# Fitting a minibinder to a mixed surface on a lipoyl-binding protein

How do you cover an exposed aromatic ring when its neighbours are charged? A nonpolar surface suits the ring, but any acid or base that loses water along the way needs a polar partner in return. That is the problem posed by our target, a bacterial lipoyl-binding domain-containing protein, and we approach it through a ranked series of variants of a 93-residue helical minibinder.

Here is the target: MTVEEIHYKRSRFSTRLLENRLYTAGHSWLEHEEDDLWRIGFTKFAVRMLGEIVELGYETSTGAKVETGQVIGWTEGFKAVTDIFSPLTGRFEGFNPAVEGQVTLLTSDPYGKGWLFKIRGRPGEDCLDVQGYVTLLDTTIDKMLGQRHE

And here is the starting design: EGYFLRFLRELADFMEEYLSEEARDEIVNAYKDLKKLYEKIAKEVRRERREAGLPEDEDDVQVEVDKDPEFQKLFAKFLKVVAKIVAKDLAAQ

Folding the sequences together gives this model.
């Protein structure tokens, strides 16, 4: 099956989005791999808010149980520092080894080589399909633009 | 806000718009020692301000780190490395 991309543009922000993935309000994506295994990464919007990502720290390990919304690590970029939250309840299956050697993959290829981690489990009920995430981006970007007037 | 953190934000925008993946990786790697020094000095500044009964506001901490001579020296070295990486990358394009 061919994976379809959606090109999103609003104001000065543009990104591709992948139709077959789930998304979160926290600006992560989830891609189904096999059985109940999910691959997780940041959307371009999250990367843009962090700036150039320079470091990650992990507070969990392979085999650990995790819950939706649980802090499992942190990330630092030139613009911000934030926690990494699990978007699923299940079992942590490891970090991306390519990112351990080159953290800039998170910024340069966030939807591909720059994936973060995998979890075996079930996505939370609040996960969005691609159209739901587009609606979230519209709302978020409009709010940011409205605040520029004040 | 201190000048170092303002510079980092501007650098991030420039890197995203103009630089190759390889150049961005080289800059991030060059930044690691400076980041560690920043964190060390910031921790010392916060402790000193707490002991003196002064505010530990992040803007004040950032300004004090910018004034540290060891930090200034390493930051100047970082700037030279960044300039070399940028010039090489843009010439290769």
């Amino acid at each position: 099956m061919t994976v379809e991309e959606i090109h999103y543009k609003r104001s000065r922000f543009s990104t591709r989005l992948l139709e077959n993935r789930l998304y979160t309000a926290g600006h992560s994506w989830l891609e189904h791999e096999e059985d109940d295994l999910w691959r997780i990464g940041f959307t371009k919007f999250a990367v843009r808010m962090l700036g150039e990502i320079v470091e990650l720290g992990y507070e969990t390990s392979t085999g650990a149980k995790v819950e939706t919304g649980q802090v499992i690590g942190w990330t630092e970029g030139f613009k911000a520092v934030t926690d990494i939250f699990s978007p699923l309840t299940g079992r942590f299956e490891g970090f991306n080894p390519a990112v351990e050697g080159q953290v800039t993959l998170l910024t340069s290829d966030p939807y591909g080589k720059g994936w973060l981690f995998k979890i075996r489990g079930r996505p939370g009920e609040d996960c969005l399909d691609v159209q739901g995430y587009v609606t979230l981006l519209d709302t978020t970007i409009d709010k940011m633009l409205g605040q520029r007037h004040e | 806000e201190g000048y170092f953190l303002r510079f980092l934000r501007e650098l991030a925008d420039f890197m995203e718009e103009y630089l190759s993946e390889e150049a961005r990786d080289e800059i991030v790697n060059a930044y690691k020692d400076l980041k560690k020094l920043y964190e060390k000095i910031a921790k010392e500044v916060r402790r000193e301000r707490r002991e003196a009964g002064l505010p530990e506001d992040e803007d004040d901490v950032q300004v004090e780190v910018d004034k540290d001579p060891e930090f200034q020296k390493l930051f100047a070295k970082f700037l030279k490395v960044v300039a070399k990486i940028v010039a090489k990358d843009l010439a290769a394009q």

All structures and outcomes here come from a computational model, so they are plausible but untested.

The binder's first helix lies against the target's Phe78, Lys79 and Arg48. Its second runs past the target's Ser108 and Thr104, then Glu52 and Val54, to an acidic pair, Glu55 and Glu76. Each design is made from the current lead, the best so far, and compared with it.

## 1. Phe78→Trp

We begin in helix 4 with the binder's own Phe78, which has no stable contact with the target. With tryptophan here, the design comes out ahead in the prediction and becomes the current lead. Trp78 just grazes the target's Phe78, so the larger ring may help by reaching a little farther.

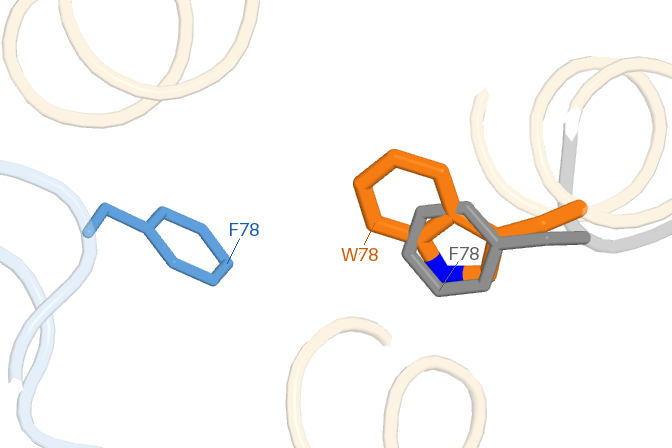
Binder Phe78→Trp beside the target's Phe78, with the old side chain in gray, the new one in orange and the target residue in blue. Throughout, dashed lines are the polar contacts of just the one model drawn; the text follows the consensus of the predictions, so the two can differ.

## 2. Lys32→Leu

The binder's Lys32, in helix 2, also lacks a regular partner on the target. Changing it to leucine ranks lower, so lysine stays. Leu32 only brushes the target's Val54, while binder Lys35 stops packing against target Glu76. Perhaps the faint new contact does not repay that disturbance.

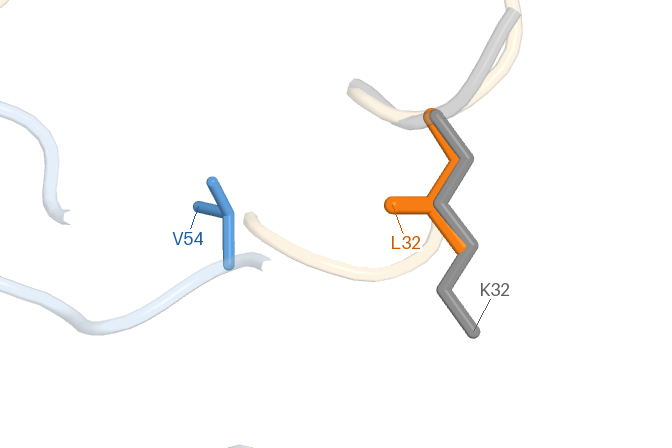
Binder Lys32→Leu, shown with the target's Val54.

## 3. Arg24→Asn

In helix 2, the binder's Arg24 lies against the target's Glu52 and forms a salt bridge with it. Asparagine puts the design far behind in the prediction. The model cannot place this binder reliably, so we can only infer that a short, neutral side chain fails to replace the ion pair.

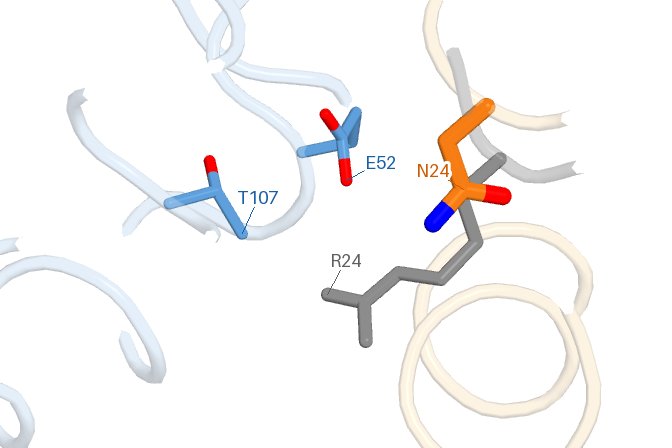
Binder Arg24→Asn, with the target's Glu52 and Thr107.

## 4. Glu21→Gln

Early in helix 2, the binder's Glu21 rests on the target's Ser108. Glutamine, similar in shape but uncharged, ranks far higher, and we carry it forward. Gln21 still rests on Ser108, and binder Asp25 loses a hydrogen bond to target Thr104. These contacts do not explain the gain, though shedding a negative charge may suit a site with several acids.

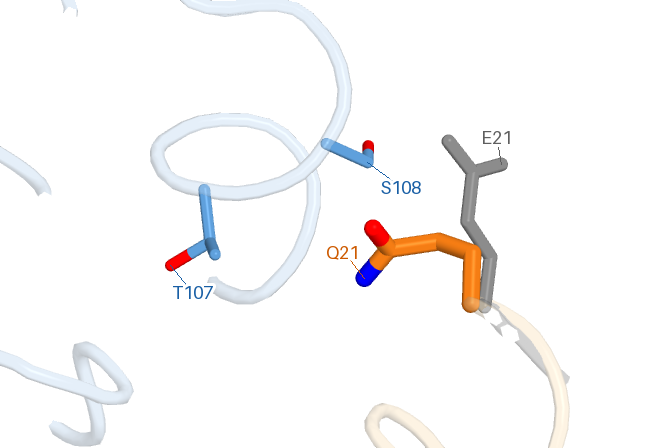
Binder Glu21→Gln near the target's Thr107 and Ser108.

## 5. Lys32→Ile

We return to the binder's Lys32, still without a lasting target contact, and substitute isoleucine. The prediction comes out about level, and the current lead stands. Like leucine, isoleucine only skims the target's Val54, so a nonpolar side chain seems to have little to gain here.

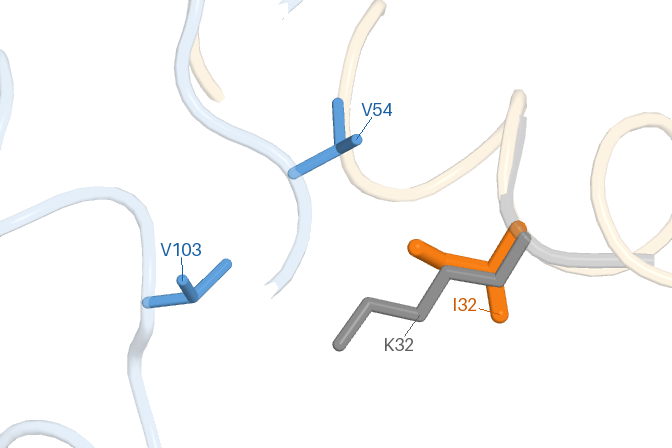
Binder Lys32→Ile, with the target's Val54 and Val103.

## 6. Trp78→Tyr

Now the binder's Trp78, in light contact with the target's Phe78, becomes tyrosine. This design ranks far lower, and tryptophan remains. Tyr78 makes a similarly faint contact, and binder Ala12 gains one with target Gly51, which hardly accounts for the drop. Since tryptophan beats both single-ring residues, its size may matter, possibly for the binder's own packing.

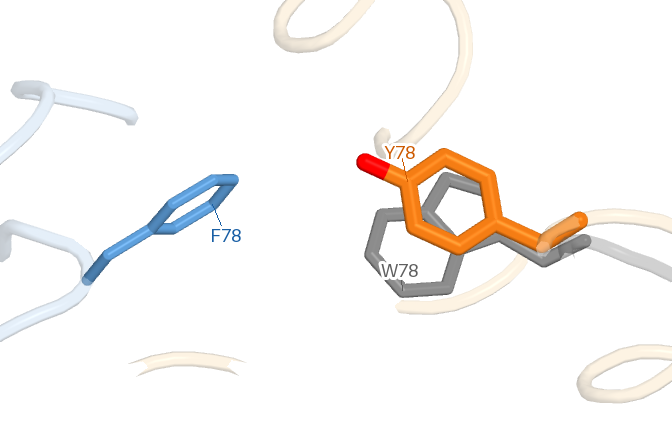
Binder Trp78→Tyr beside the target's Phe78.

## 7. Arg9→Gln

In helix 1, the binder's Arg9 lies alongside the target's Lys79, although both are positive. With glutamine, the design comes out behind in the prediction. Gln9 keeps the contact, leaving the cause unclear. Removing a charge next to a like charge is no guarantee of improvement.

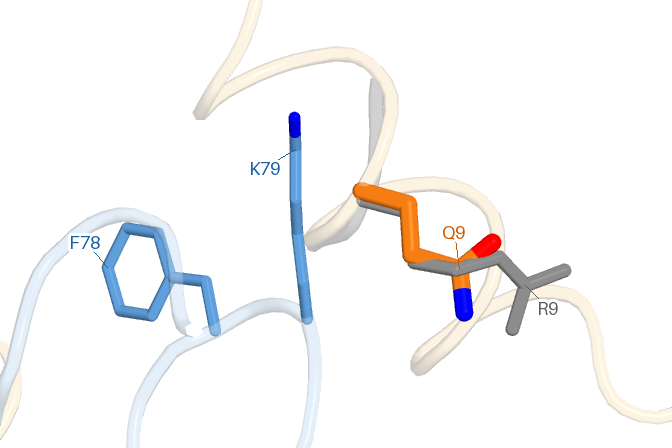
Binder Arg9→Gln, with the target's Phe78 and Lys79.

## 8. Arg24→Ser

Here serine replaces the binder's Arg24, the salt-bridge partner of the target's Glu52. The design ranks lower. Ser24 scarcely reaches Glu52, and the bridge is gone. Both serine and asparagine lack arginine's length and charge, which probably explains why both trail it.

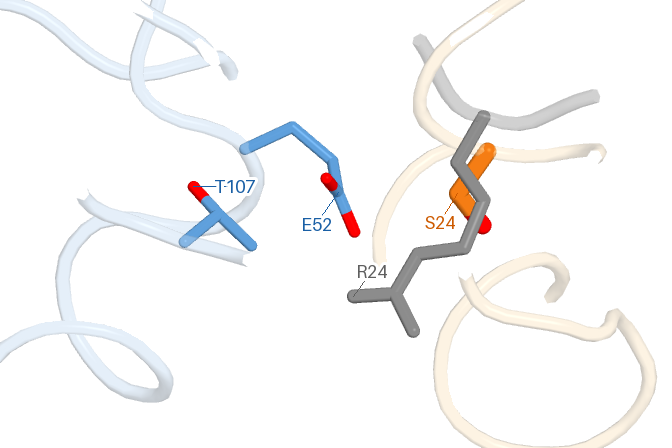
Binder Arg24→Ser near the target's Glu52 and Thr107.

## 9. Glu16→Lys

The binder's Glu16, in helix 1, sits against the target's Arg48 in another salt bridge. Reversing its charge with lysine sends the design far behind in the prediction. No dependable arrangement of the complex emerges. The likely reason is that an attraction to Arg48 has become a repulsion.

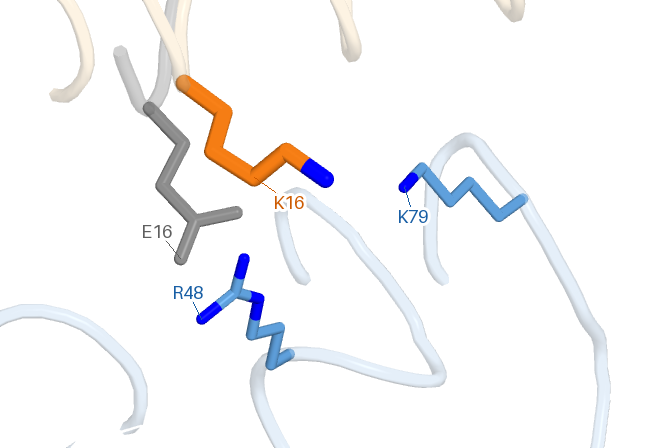
Binder Glu16→Lys, with the target's Arg48 and Lys79.

## 10. Ala12→Leu

One turn away, the binder's Ala12 nestles against the target's Phe78 and Lys79. Leucine in its place ranks far lower, and the model is again unsure where the binder sits. Presumably the helix passes so close to the target that a methyl group fits and a larger, branched chain does not.

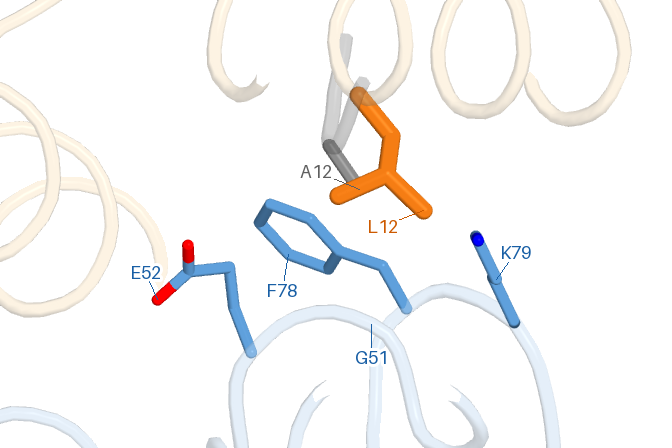
Binder Ala12→Leu among the target's Gly51, Glu52, Phe78 and Lys79.

## 11. Leu11→Trp

Next door, the binder's Leu11 also leans on the target's Phe78. Changing it to tryptophan leaves the design far behind in the prediction. For all its size, Trp11 makes only glancing contact with that ring, suggesting that a rigid, flat group cannot settle where leucine does.

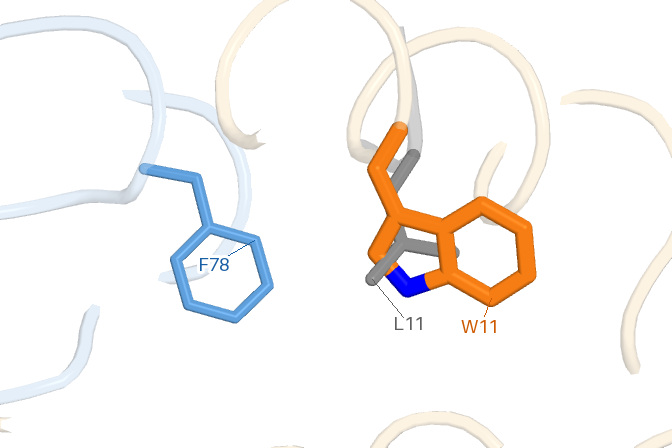
Binder Leu11→Trp beside the target's Phe78.

## 12. Leu8→Phe

The binder's Leu8 is another helix 1 residue touching the target's Phe78. With phenylalanine here, the design ranks far lower. Phe8 still meets the target ring, but binder Leu11 no longer does. The added bulk may upset the way these side chains share the space.

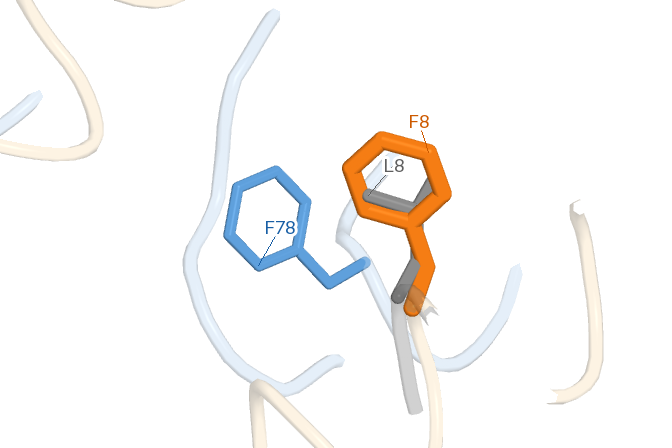
Binder Leu8→Phe, shown with the target's Phe78.

## 13. Leu11→Tyr and Glu39→Tyr

This design changes two binder residues: Leu11, against the target's Phe78, and Glu39 in helix 2, near the like charges of target Glu55 and Glu76. It comes out far behind in the prediction. Tyr39 contacts Glu76 and hydrogen-bonds to it, while Tyr11 has no persistent target contact. The tryptophan result makes position 11 a suspect, but we cannot separate the two effects.

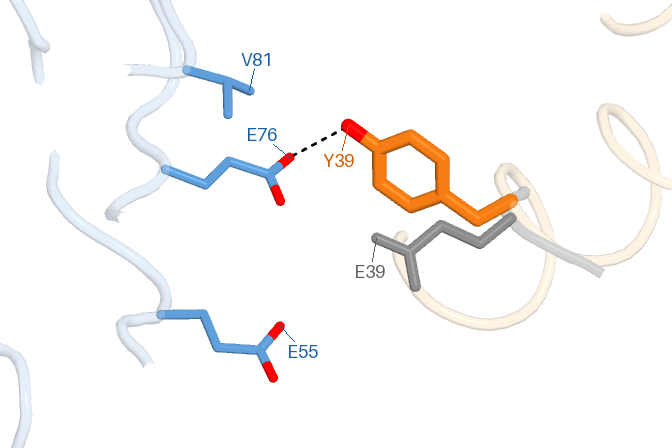
Binder Glu39→Tyr, with the target's Glu55, Glu76 and Val81.

## 14. Glu16→Trp and Asp25→Gln

The binder's Glu16 pairs with the target's Arg48, and binder Asp25, in helix 2, touches target Thr104. Replacing them with tryptophan and glutamine ranks far lower, with no trustworthy placement of the binder. Losing the Arg48 bridge would fit the lysine result at position 16, although either change could contribute.

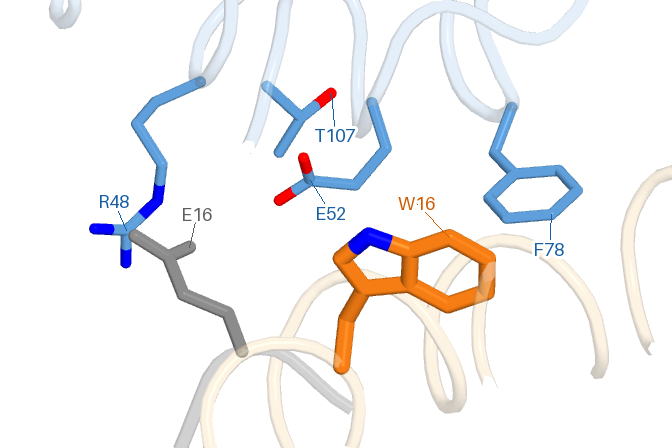
Binder Glu16→Trp, with the target's Arg48, Glu52, Phe78 and Thr107.

## 15. Ala12→Ser and Lys35→His

Serine replaces the binder's Ala12, which touches the target's Phe78 and Lys79. Histidine replaces binder Lys35, which lies across target Val54, Glu55 and Glu76 and forms salt bridges to both acids. Together they come out behind in the prediction.

Ser12 keeps alanine's contacts, and His35 meets both acids, hydrogen-bonding to Glu76. But the salt bridges go, binder Leu11 leaves target Phe78, and binder Val28 leaves target Val54. These losses may be the cost, though neither change is tested alone.

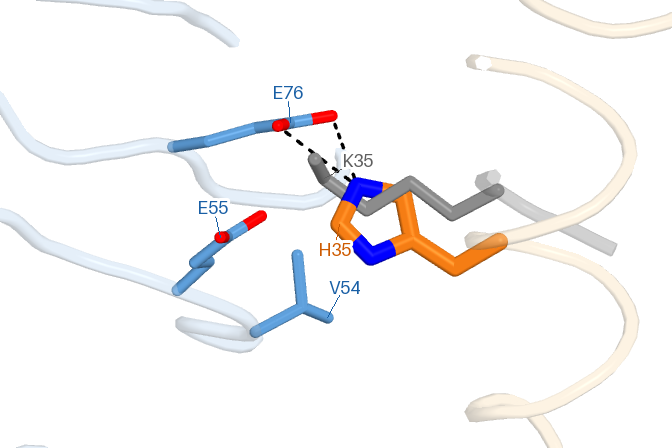
Binder Lys35→His near the target's Val54, Glu55 and Glu76.

## 16. Asp25→Tyr

The binder's Asp25, resting on the target's Thr104, now becomes tyrosine. The design ranks far lower. Tyr25 touches target Gln102 as well as Thr104, while binder Lys35 loses its packing against target Glu76. One reading is that the bulky ring shifts helix 2, gaining a local contact at the expense of the overall fit.

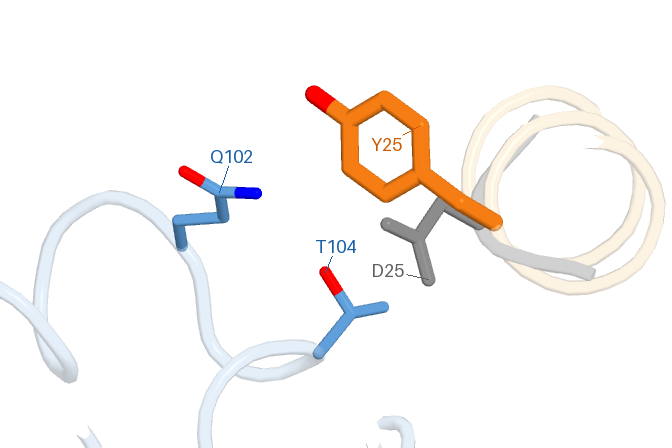
Binder Asp25→Tyr, with the target's Gln102 and Thr104.

## 17. Leu5→Lys and Lys35→His

The binder's Leu5, in helix 1, has no settled target contact and becomes lysine. Binder Lys35, which touches target Val54 and bridges Glu55 and Glu76, becomes histidine. This pair comes out ahead in the prediction, and both changes enter the current lead.

Lys5 forms a salt bridge with Glu76, and His35 sits against both acids and hydrogen-bonds to each. Binder Trp78 now packs against target Phe78, and binder Glu39 is no longer close to Glu55. Compared with design 15, Lys5 may restore the positive charge that histidine gives up, but the credit belongs to the pair.

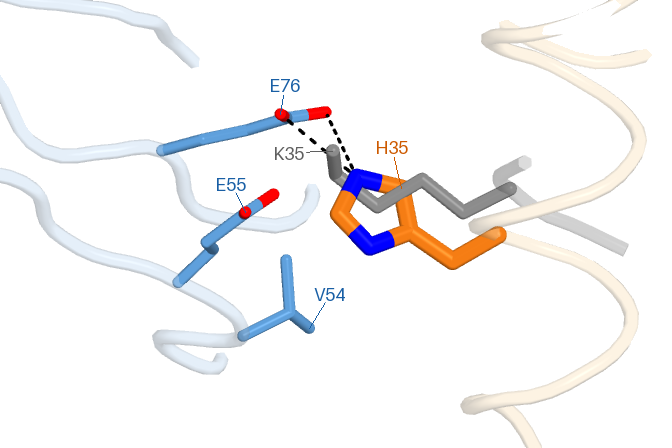
Binder Lys35→His, shown with the target's Val54, Glu55 and Glu76.

## 18. Gln21→Ser and Asn29→His

In helix 2, the binder's Gln21 rests on the target's Ser108, and binder Asn29 grazes target Thr104. With serine and histidine in their places, the design ranks lower, so neither is kept. Ser21 hardly reaches Ser108, and His29 holds no contact. Binder Asp25 regains its hydrogen bond to Thr104, but binder Val28 parts from target Glu52. Thinner packing along the helix plausibly outweighs that bond.

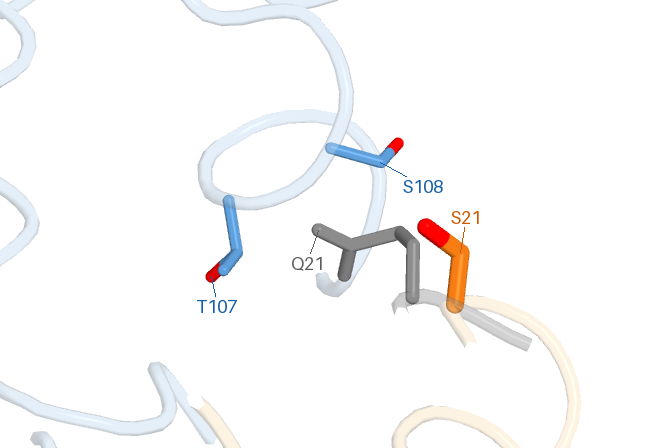
Binder Gln21→Ser near the target's Thr107 and Ser108.

## What this target wants from a binder

The best overall is design 17, which carries Leu5→Lys, Glu21→Gln, Lys35→His and Phe78→Trp. It ranks far higher than the start, and its interface is predicted with confidence.

Here is its sequence: EGYFKRFLRELADFMEEYLSQEARDEIVNAYKDLHKLYEKIAKEVRRERREAGLPEDEDDVQVEVDKDPEFQKLFAKWLKVVAKIVAKDLAAQ

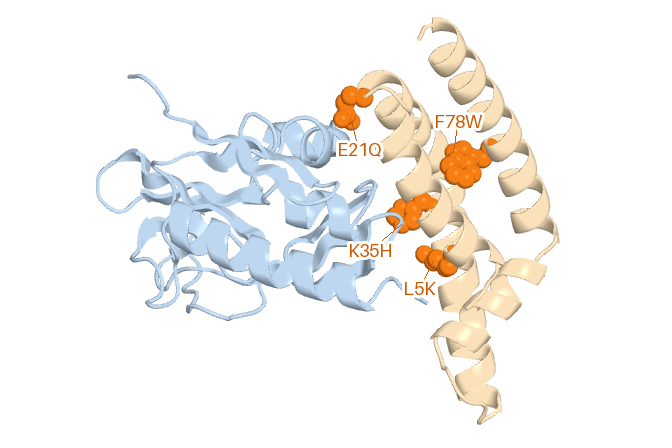
The whole final complex, with the target in pale blue, the binder in pale orange and the side chains that differ from the start as orange spheres.

Around the target's Phe78, the predictions favor a closely fitted nonpolar cradle, built from the binder's Leu8, Ala12, Met15, Tyr31 and Trp78. They prefer a large ring at binder position 78, a very small side chain at 12, and leucine over the aromatics tried at 8 and 11, although Leu11 is not a steady contact in the final complex.

Around that cradle, they favor complementary charges: binder Glu16 for target Arg48, and binder Arg24 for target Glu52. The binder's Asp13 and Glu17 also pair with the target's Lys79 and Arg12 respectively, though no design tests them. The target's Glu55 and Glu76 are best served by binder Lys5 and His35 together, and the target's Ser108 by a neutral glutamine at binder position 21.

What the predictions advise against is adding bulk at binder positions 8, 11, 12 and 25, trading Arg9 for glutamine, and giving up a salt bridge without offering the target's charge another partner.